Target, a peptidyl-prolyl cis-trans isomerase: MALEITEHHTPTDGAEAKNGDTVSVHYTGTLTDGTVFDSSAGRQPISFTLGAGQVIKGWDQGLLGMRIGGKRTLTIGHELAYGEAGFPGAIPPRATLIFDVELVGIN

Starting binder, a nanobody: QLQLVESGGGLVQAGGSLRLSCTASGSIYVMGWFRQGPGKEREFVAVINPLTGNIYYVDSVKGRFTISRDNAKNTLYLQMNSLKSEDTAVYYCAAYHFPAKEGRYYWGKGTRVTVSS

Backbone model:
Amino acid sequence: MALEITEHHTPTDGAEAKNGDTVSVHYTGTLTDGTVFDSSAGRQPISFTLGAGQVIKGWDQGLLGMRIGGKRTLTIGHELAYGEAGFPGAIPPRATLIFDVELVGIN
Amino acid sequence: QLQLVESGGGLVQAGGSLRLSCTASGSIYVMGWFRQGPGKEREFVAVINPLTGNIYYVDSVKGRFTISRDNAKNTLYLQMNSLKSEDTAVYYCAAYHFPAKEGRYYWGKGTRVTVSS
Repeated sequence: MALEITEHHTPTDGAEAKNGDTVSVHYTGTLTDGTVFDSSAGRQPISFTLGAGQVIKGWDQGLLGMRIGGKRTLTIGHELAYGEAGFPGAIPPRATLIFDVELVGIN
Repeated sequence: QLQLVESGGGLVQAGGSLRLSCTASGSIYVMGWFRQGPGKEREFVAVINPLTGNIYYVDSVKGRFTISRDNAKNTLYLQMNSLKSEDTAVYYCAAYHFPAKEGRYYWGKGTRVTVSS
């Protein structure tokens, strides 16, 4: 499948992230061979508007419904990531991306 | 807010050197350089990943350009040696996170490099 979601920690309290929210996320991204291509570890989380196309489709889809403190692994097929072209210097063509994500803020 | 401020462009004779700088405000990002020559599309030049230290160059600049970063100053550099007329372009500093959608880079205003024969 183009997007697989594995829940690691699912808080039961607080608001769920939905389209239009500004969310703050810690992440580590790896290729299928284990190569880390980016991580927010030791840095501030990234913030963006969910569902607005500011991030790859696999993130806009895969973060929906998370609550603050939640943790997921997103396995994202290239169609929902950087596709045939990839990203020069970092993401190969047709790459499947694996993100460990933690939602740390909503609005 | 991320702000990117480039400097260091100018007119230089072929075979000469220039050093471009880009100062970023805010958090550390994956950063790189792109360029747009006259009548051409913007093209990738070089990138450095601050987490891994990995550096990647487009083939046309390998061995002539060196990308580096001063994390304390949050400043990206591009040392351009052995410049050729085909290196004439507006050079753009770019910053991105890899969940960011392609084409939604944070861009500087650009700095012009002109290489004369």

The site is a largely aromatic pocket lined by target Y27, F37, W59, Y82 and F99, with loops around target R43, Q54 and F87 forming the rim. The binder reaches in with its third hypervariable loop, CDR3.

All structures and binding outcomes here are predictions, with no experiment behind them. Numbering is sequential along each chain and follows no antibody scheme. Residues belong to the binder unless marked as the target's.

## Mutant 1: Y56→F, F98→Y

Y56 lies against target P88 and G89. F98 sits among target F37, D38, Y82, F87, A90 and I91. With both mutations, binding is expected to decrease relative to the running best, here the starting design. No reliable pose emerges to show whether the removed hydroxyl or the added one is responsible.

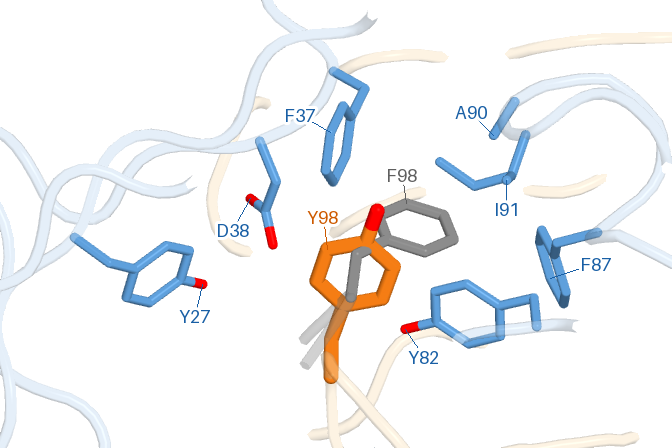
F98→Y, with the old side chain gray, the new one orange, and target Y27, F37, D38, Y82, F87, A90 and I91 blue. The close-ups each come from a single predicted structure, whose polar contacts are dashed; the text counts only contacts that most of the models share.

## Mutant 2: F98→Y, R104→S

The same tyrosine is now paired with a mutation of R104, which rests on target Q54. The computed binding call is no appreciable change. Y98 keeps the backbone hydrogen bonds to target D38 and Y82, and S104 bonds to the backbone of target Q54. Tyrosine seems tolerable at 98, which casts suspicion on Y56→F in mutant 1, unless S104 compensates here.

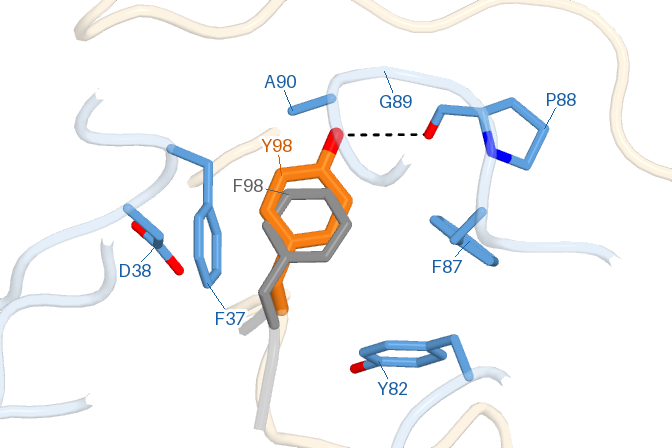
F98→Y among target F37, D38, Y82, F87 and A90.

## Mutant 3: Y96→G

Y96, near the start of CDR3, leans on target F87. Swapped into the running best, glycine impairs predicted binding. The binder cannot be placed with confidence. One possibility is that having no side chain here leaves the loop too flexible.

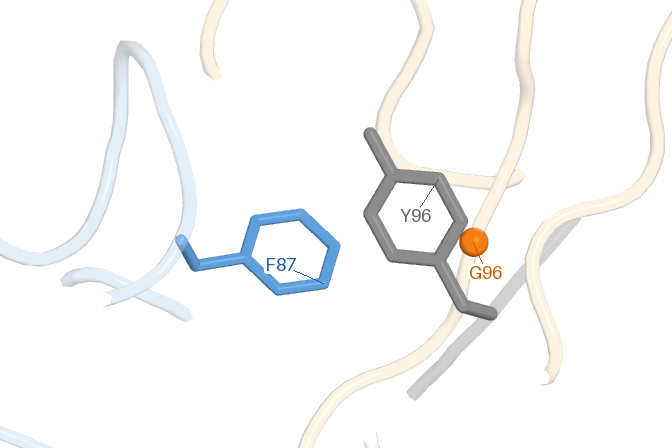
Y96→G beside target F87.

## Mutant 4: V47→L, Y105→I

V47 grazes target P88 and G89, while Y105 contacts target F87. In summary, the pair is predicted to be neutral. L47 settles against target G89 and I105 still reaches target F87, so an aliphatic side chain apparently can stand in for the ring.

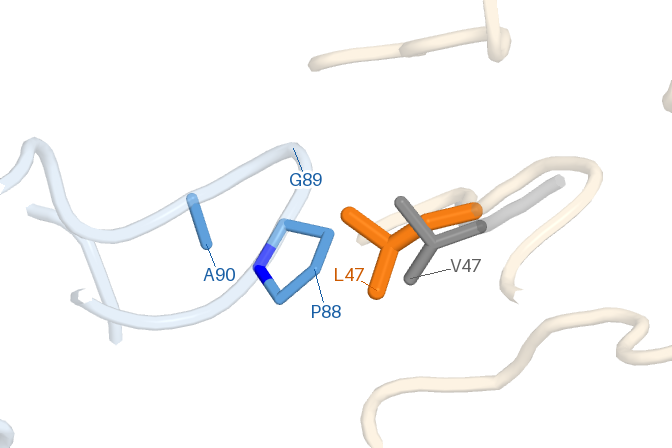
V47→L near target P88, G89 and A90.

## Mutant 5: P99→G, K101→Y

P99 nestles among target Y27, I46, V55 and W59, with a main-chain hydrogen bond to target I56. K101 bonds likewise to target Q54 and touches target V55. Modelled binding strength seems far lower than for the running best, and no dependable pose forms. Losing proline would both empty the pocket and loosen the loop, though the bulky tyrosine may contribute.

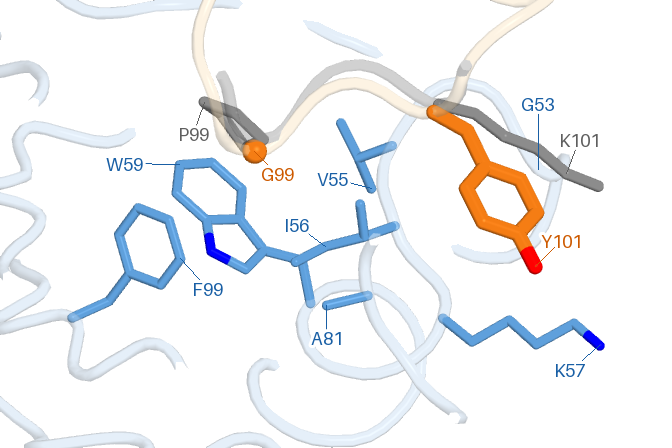
P99→G and K101→Y with target V55, I56, W59 and F99.

## Mutant 6: V30→A

V30 only brushes target D38. With alanine introduced, predicted affinity holds steady. A30 has no lasting target contact, while elsewhere R104 gains a hydrogen bond to the backbone of target S47 and F98 loses touch with target I91. The valine probably contributes little.

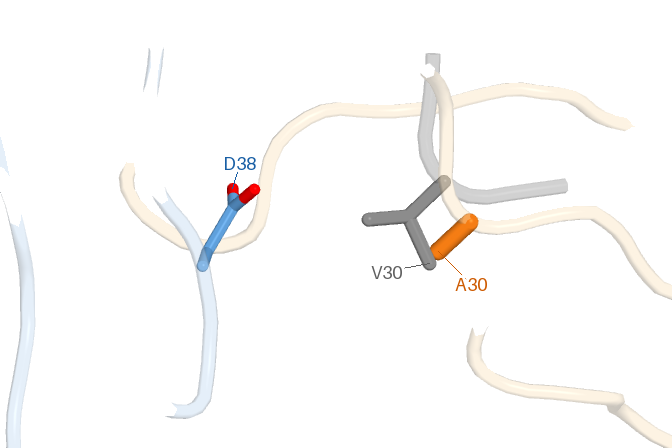
V30→A beside target D38.

## Mutant 7: S27→K

S27 has no consistent partner on the target. With lysine there, binding is expected to stay level with the running best. K27 lies against target R43, but both are positively charged, which may cancel any benefit from the contact.

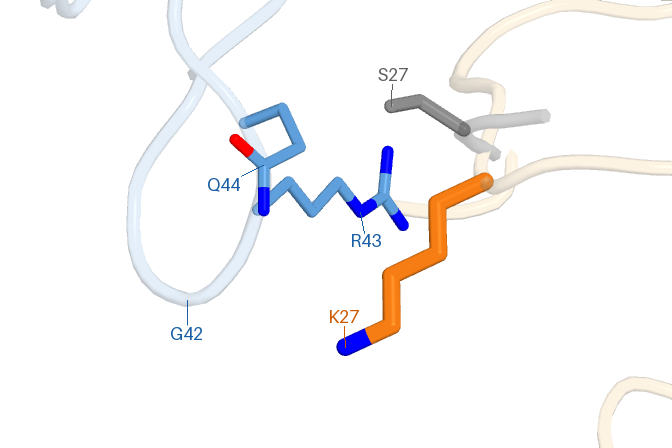
S27→K near target G42, R43 and Q44.

## Mutant 8: F98→L, Y105→V

Both old rings touch target F87, with F98 also reaching across to target F37. The predicted call for this pair is no real change. L98 retains target F37, D38, F87 and A90 and both backbone hydrogen bonds, while V105 hardly reaches target F87. Position 98 appears not to require an aromatic ring.

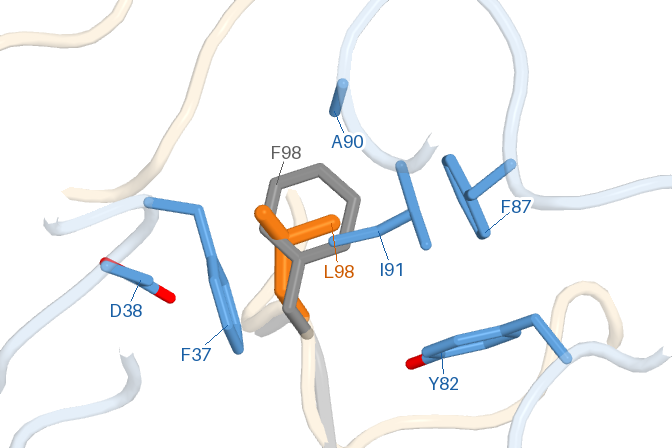
F98→L among target F37, D38, Y82, F87, A90 and I91.

## Mutant 9: T52→S, H97→K

T52 skims target V36, and H97 rests on target I46. Placed in the running best, the two mutations weaken modelled binding. No trustworthy pose results. A lysine near target R43 might be repelled where the compact histidine fits, but the two effects cannot be separated.

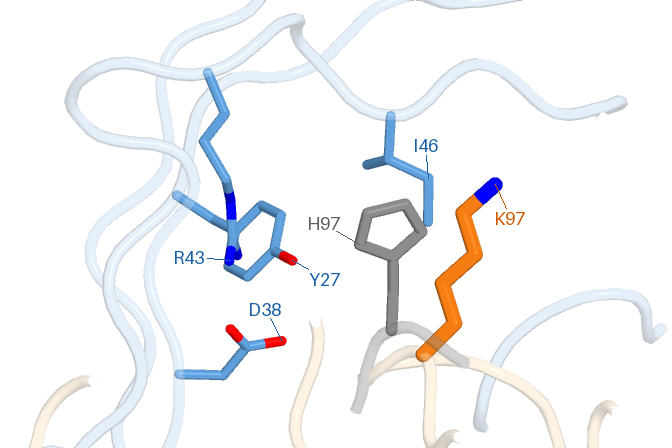
H97→K with target Y27, D38, R43 and I46.

## Mutant 10: F98→L, P99→G

These neighbours fill the pocket, F98 by target F37 and F87, and P99 by target Y27 and W59. The prediction amounts to a setback, and the binder's placement becomes uncertain. Since leucine is tolerated in mutant 8, glycine is the likelier cause, as would suit an enzyme pocket that recognizes proline.

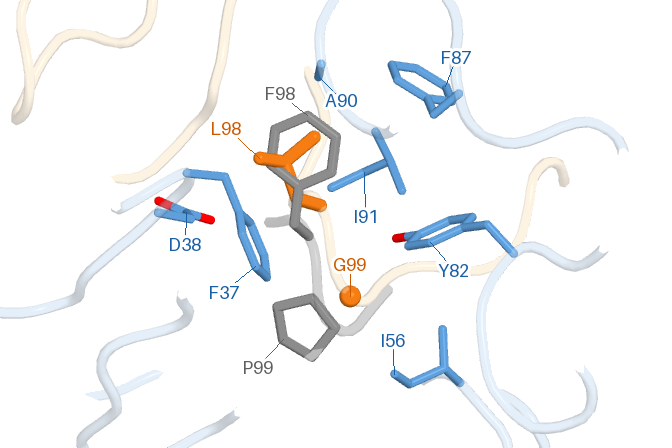
F98→L and P99→G with target F37, D38, I56, Y82 and F87.

## Mutant 11: Y105→T

Y105, which sits against target F87, now changes alone. With threonine in place, computed affinity stays about the same. T105 makes no persistent target contact, suggesting that this rim interaction is dispensable.

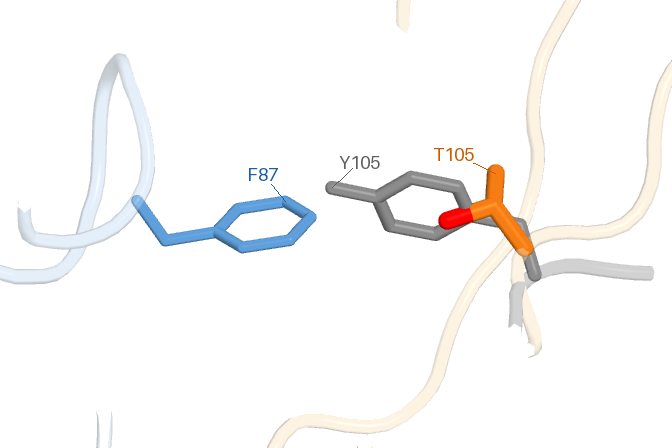
Y105→T beside target F87.

## Mutant 12: L51→F

L51 lies on target D38 and S39. With phenylalanine, binding is expected to increase relative to the running best. F51 keeps both contacts and adds target V36 and F37, so the broad ring probably helps by covering more of this strand. L51→F is carried forward.

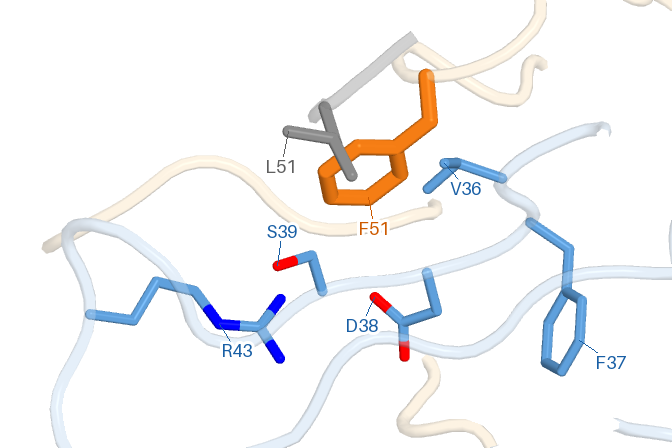
L51→F with target V36, F37, D38, S39 and R43.

## Mutant 13: Y96→V, R104→L

Y96 contacts target F87, and R104 contacts target Q54. The computed binding call is a gain. V96 only grazes target D38, while L104 touches both target F48 and Q54. Other contacts shift: T52 meets target F37, P99 loses its packing against target V55 and I56, and a backbone hydrogen bond to target Y82 passes from P99 to F98.

Leucine may suit the surface by target F48 better than a charged arginine, and β-branched valine may brace the loop as glycine cannot. Neither is tested alone, and both are carried forward.

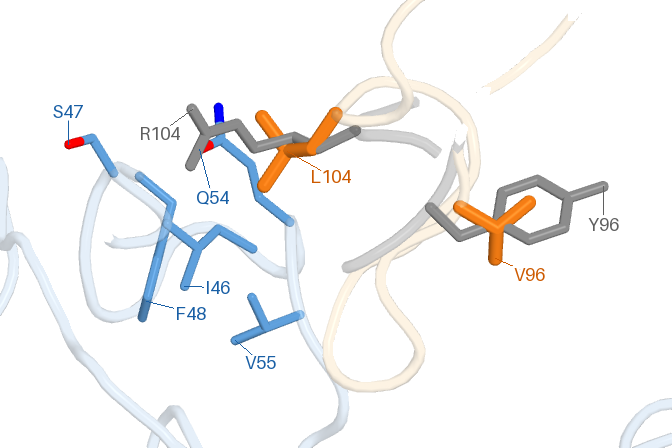
R104→L and Y96→V, with the old binder laid onto the new pose, and target I46, S47, F48, Q54 and V55.

## Mutant 14: S27→Y

In the running best, S27 now hydrogen-bonds to the backbone of target G42 and touches target R43. Swapping in tyrosine leaves predicted binding essentially unaltered. The ring lies against both residues, perhaps trading the hydrogen bond for packing of similar worth.

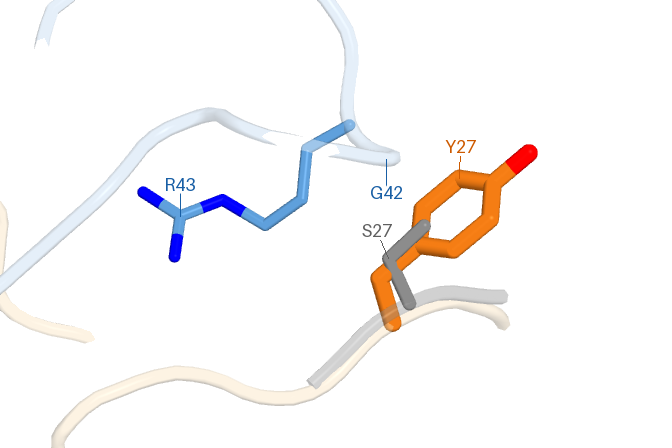
S27→Y beside target G42 and R43.

## Mutant 15: N54→G

N54 touches target G89 and hydrogen-bonds to its backbone. Overall, the mutation is computed to be neutral. G54 nearly loses contact, but T52 takes up a bond to the backbone of target G89, which may compensate.

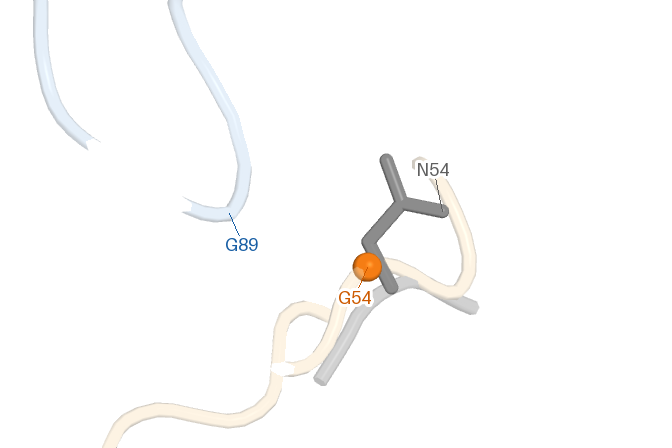
N54→G beside target G89.

## Mutant 16: S27→G, F98→I

S27 engages target G42 and R43, while F98 sits among target F37, D38, F87, A90 and I91. Predicted binding strength seems far higher than for the running best. G27 makes only glancing contact. I98 keeps its backbone hydrogen bonds and all those neighbours except target A90, and H97 now packs against and hydrogen-bonds to target Y27.

The smaller, β-branched isoleucine may let CDR3 seat better, or glycine may relax the first hypervariable loop, CDR1. The credit cannot be divided, and both mutations are carried forward.

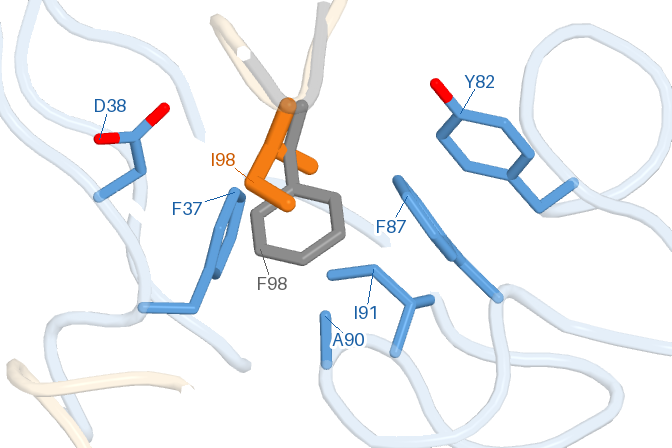
F98→I among target F37, D38, Y82, F87, A90 and I91.

## Mutant 17: G26→K, Y29→L

G26 lightly touches target G42, R43 and Q44, and Y29 lies against target R43. With the pair introduced, modelled affinity falls sharply. K26 only brushes target Q44, and L29 scarcely reaches target R43. Leucine cannot offer arginine an aromatic face, and lysine may strain the loop or bring unwelcome charge.

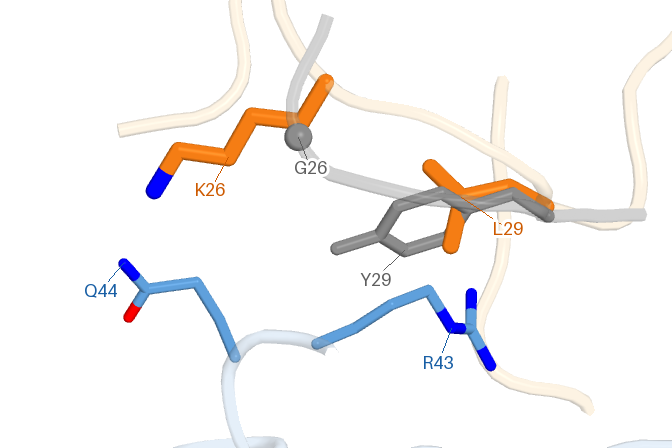
Y29→L and G26→K near target R43 and Q44.

## Mutant 18: Y29→A, T52→V

Y29 rests on target R43, and T52 on target F37. With both replaced, binding is expected to drop far below that of the running best. A29 and V52 keep those partners, while H97 loses its packing on target Y27 and I98 gains target Y82. These contacts hardly explain so large a loss. Removal of the Y29 ring, shared with mutant 17, is a plausible cause, though the threonine hydroxyl may also matter.

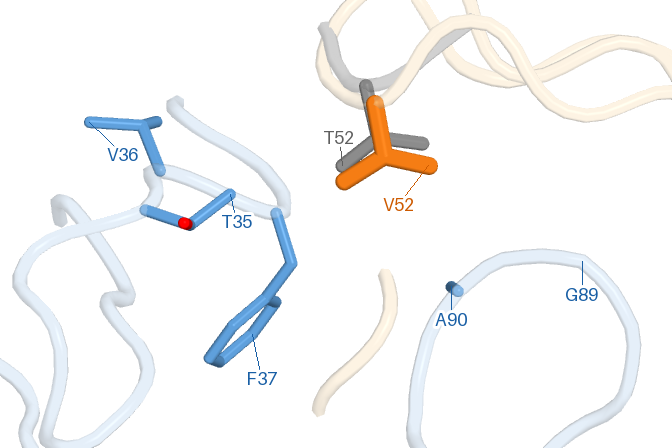
T52→V with target T35, V36, F37, G89 and A90.

## The overall best

Mutant 16 is the best design and is predicted to bind far better than the start. It carries S27→G, L51→F, Y96→V, F98→I and R104→L.

Final binder: QLQLVESGGGLVQAGGSLRLSCTASGGIYVMGWFRQGPGKEREFVAVINPFTGNIYYVDSVKGRFTISRDNAKNTLYLQMNSLKSEDTAVYYCAAVHIPAKEGLYYWGKGTRVTVSS

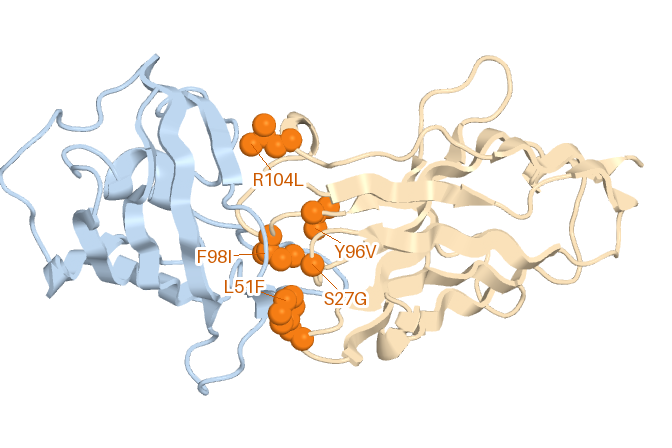
The final complex, with the target pale blue, the binder pale orange and side chains that differ from the start as orange spheres.

## What this target wants

The predictions favor a CDR3 that sets P99 against target Y27, W59 and F99. Beside it, they favor a hydrophobic residue at 98 between target F37 and F87, isoleucine in the best design, and H97 hydrogen-bonded to target Y27 and R43. The backbone of residues 98 to 101 anchors the loop to target D38, Y82, I56 and Q54, so loop shape probably matters alongside side-chain fit.

Around the pocket, the clearest preference is for phenylalanine at 51, covering target V36 to S39. Leucine at 104, by target F48, is favored together with valine at 96. Tyrosine at 29 against target R43 appears worth keeping, as does Y56 by target P88. Positions 27, 30, 47, 54 and 105 tolerate the substitutions tried, and an extra rim contact need not improve predicted binding.

The predictions argue against glycine at 96 and, on the evidence of paired mutations only, against glycine at 99, lysine at 97 and loss of the ring at 29.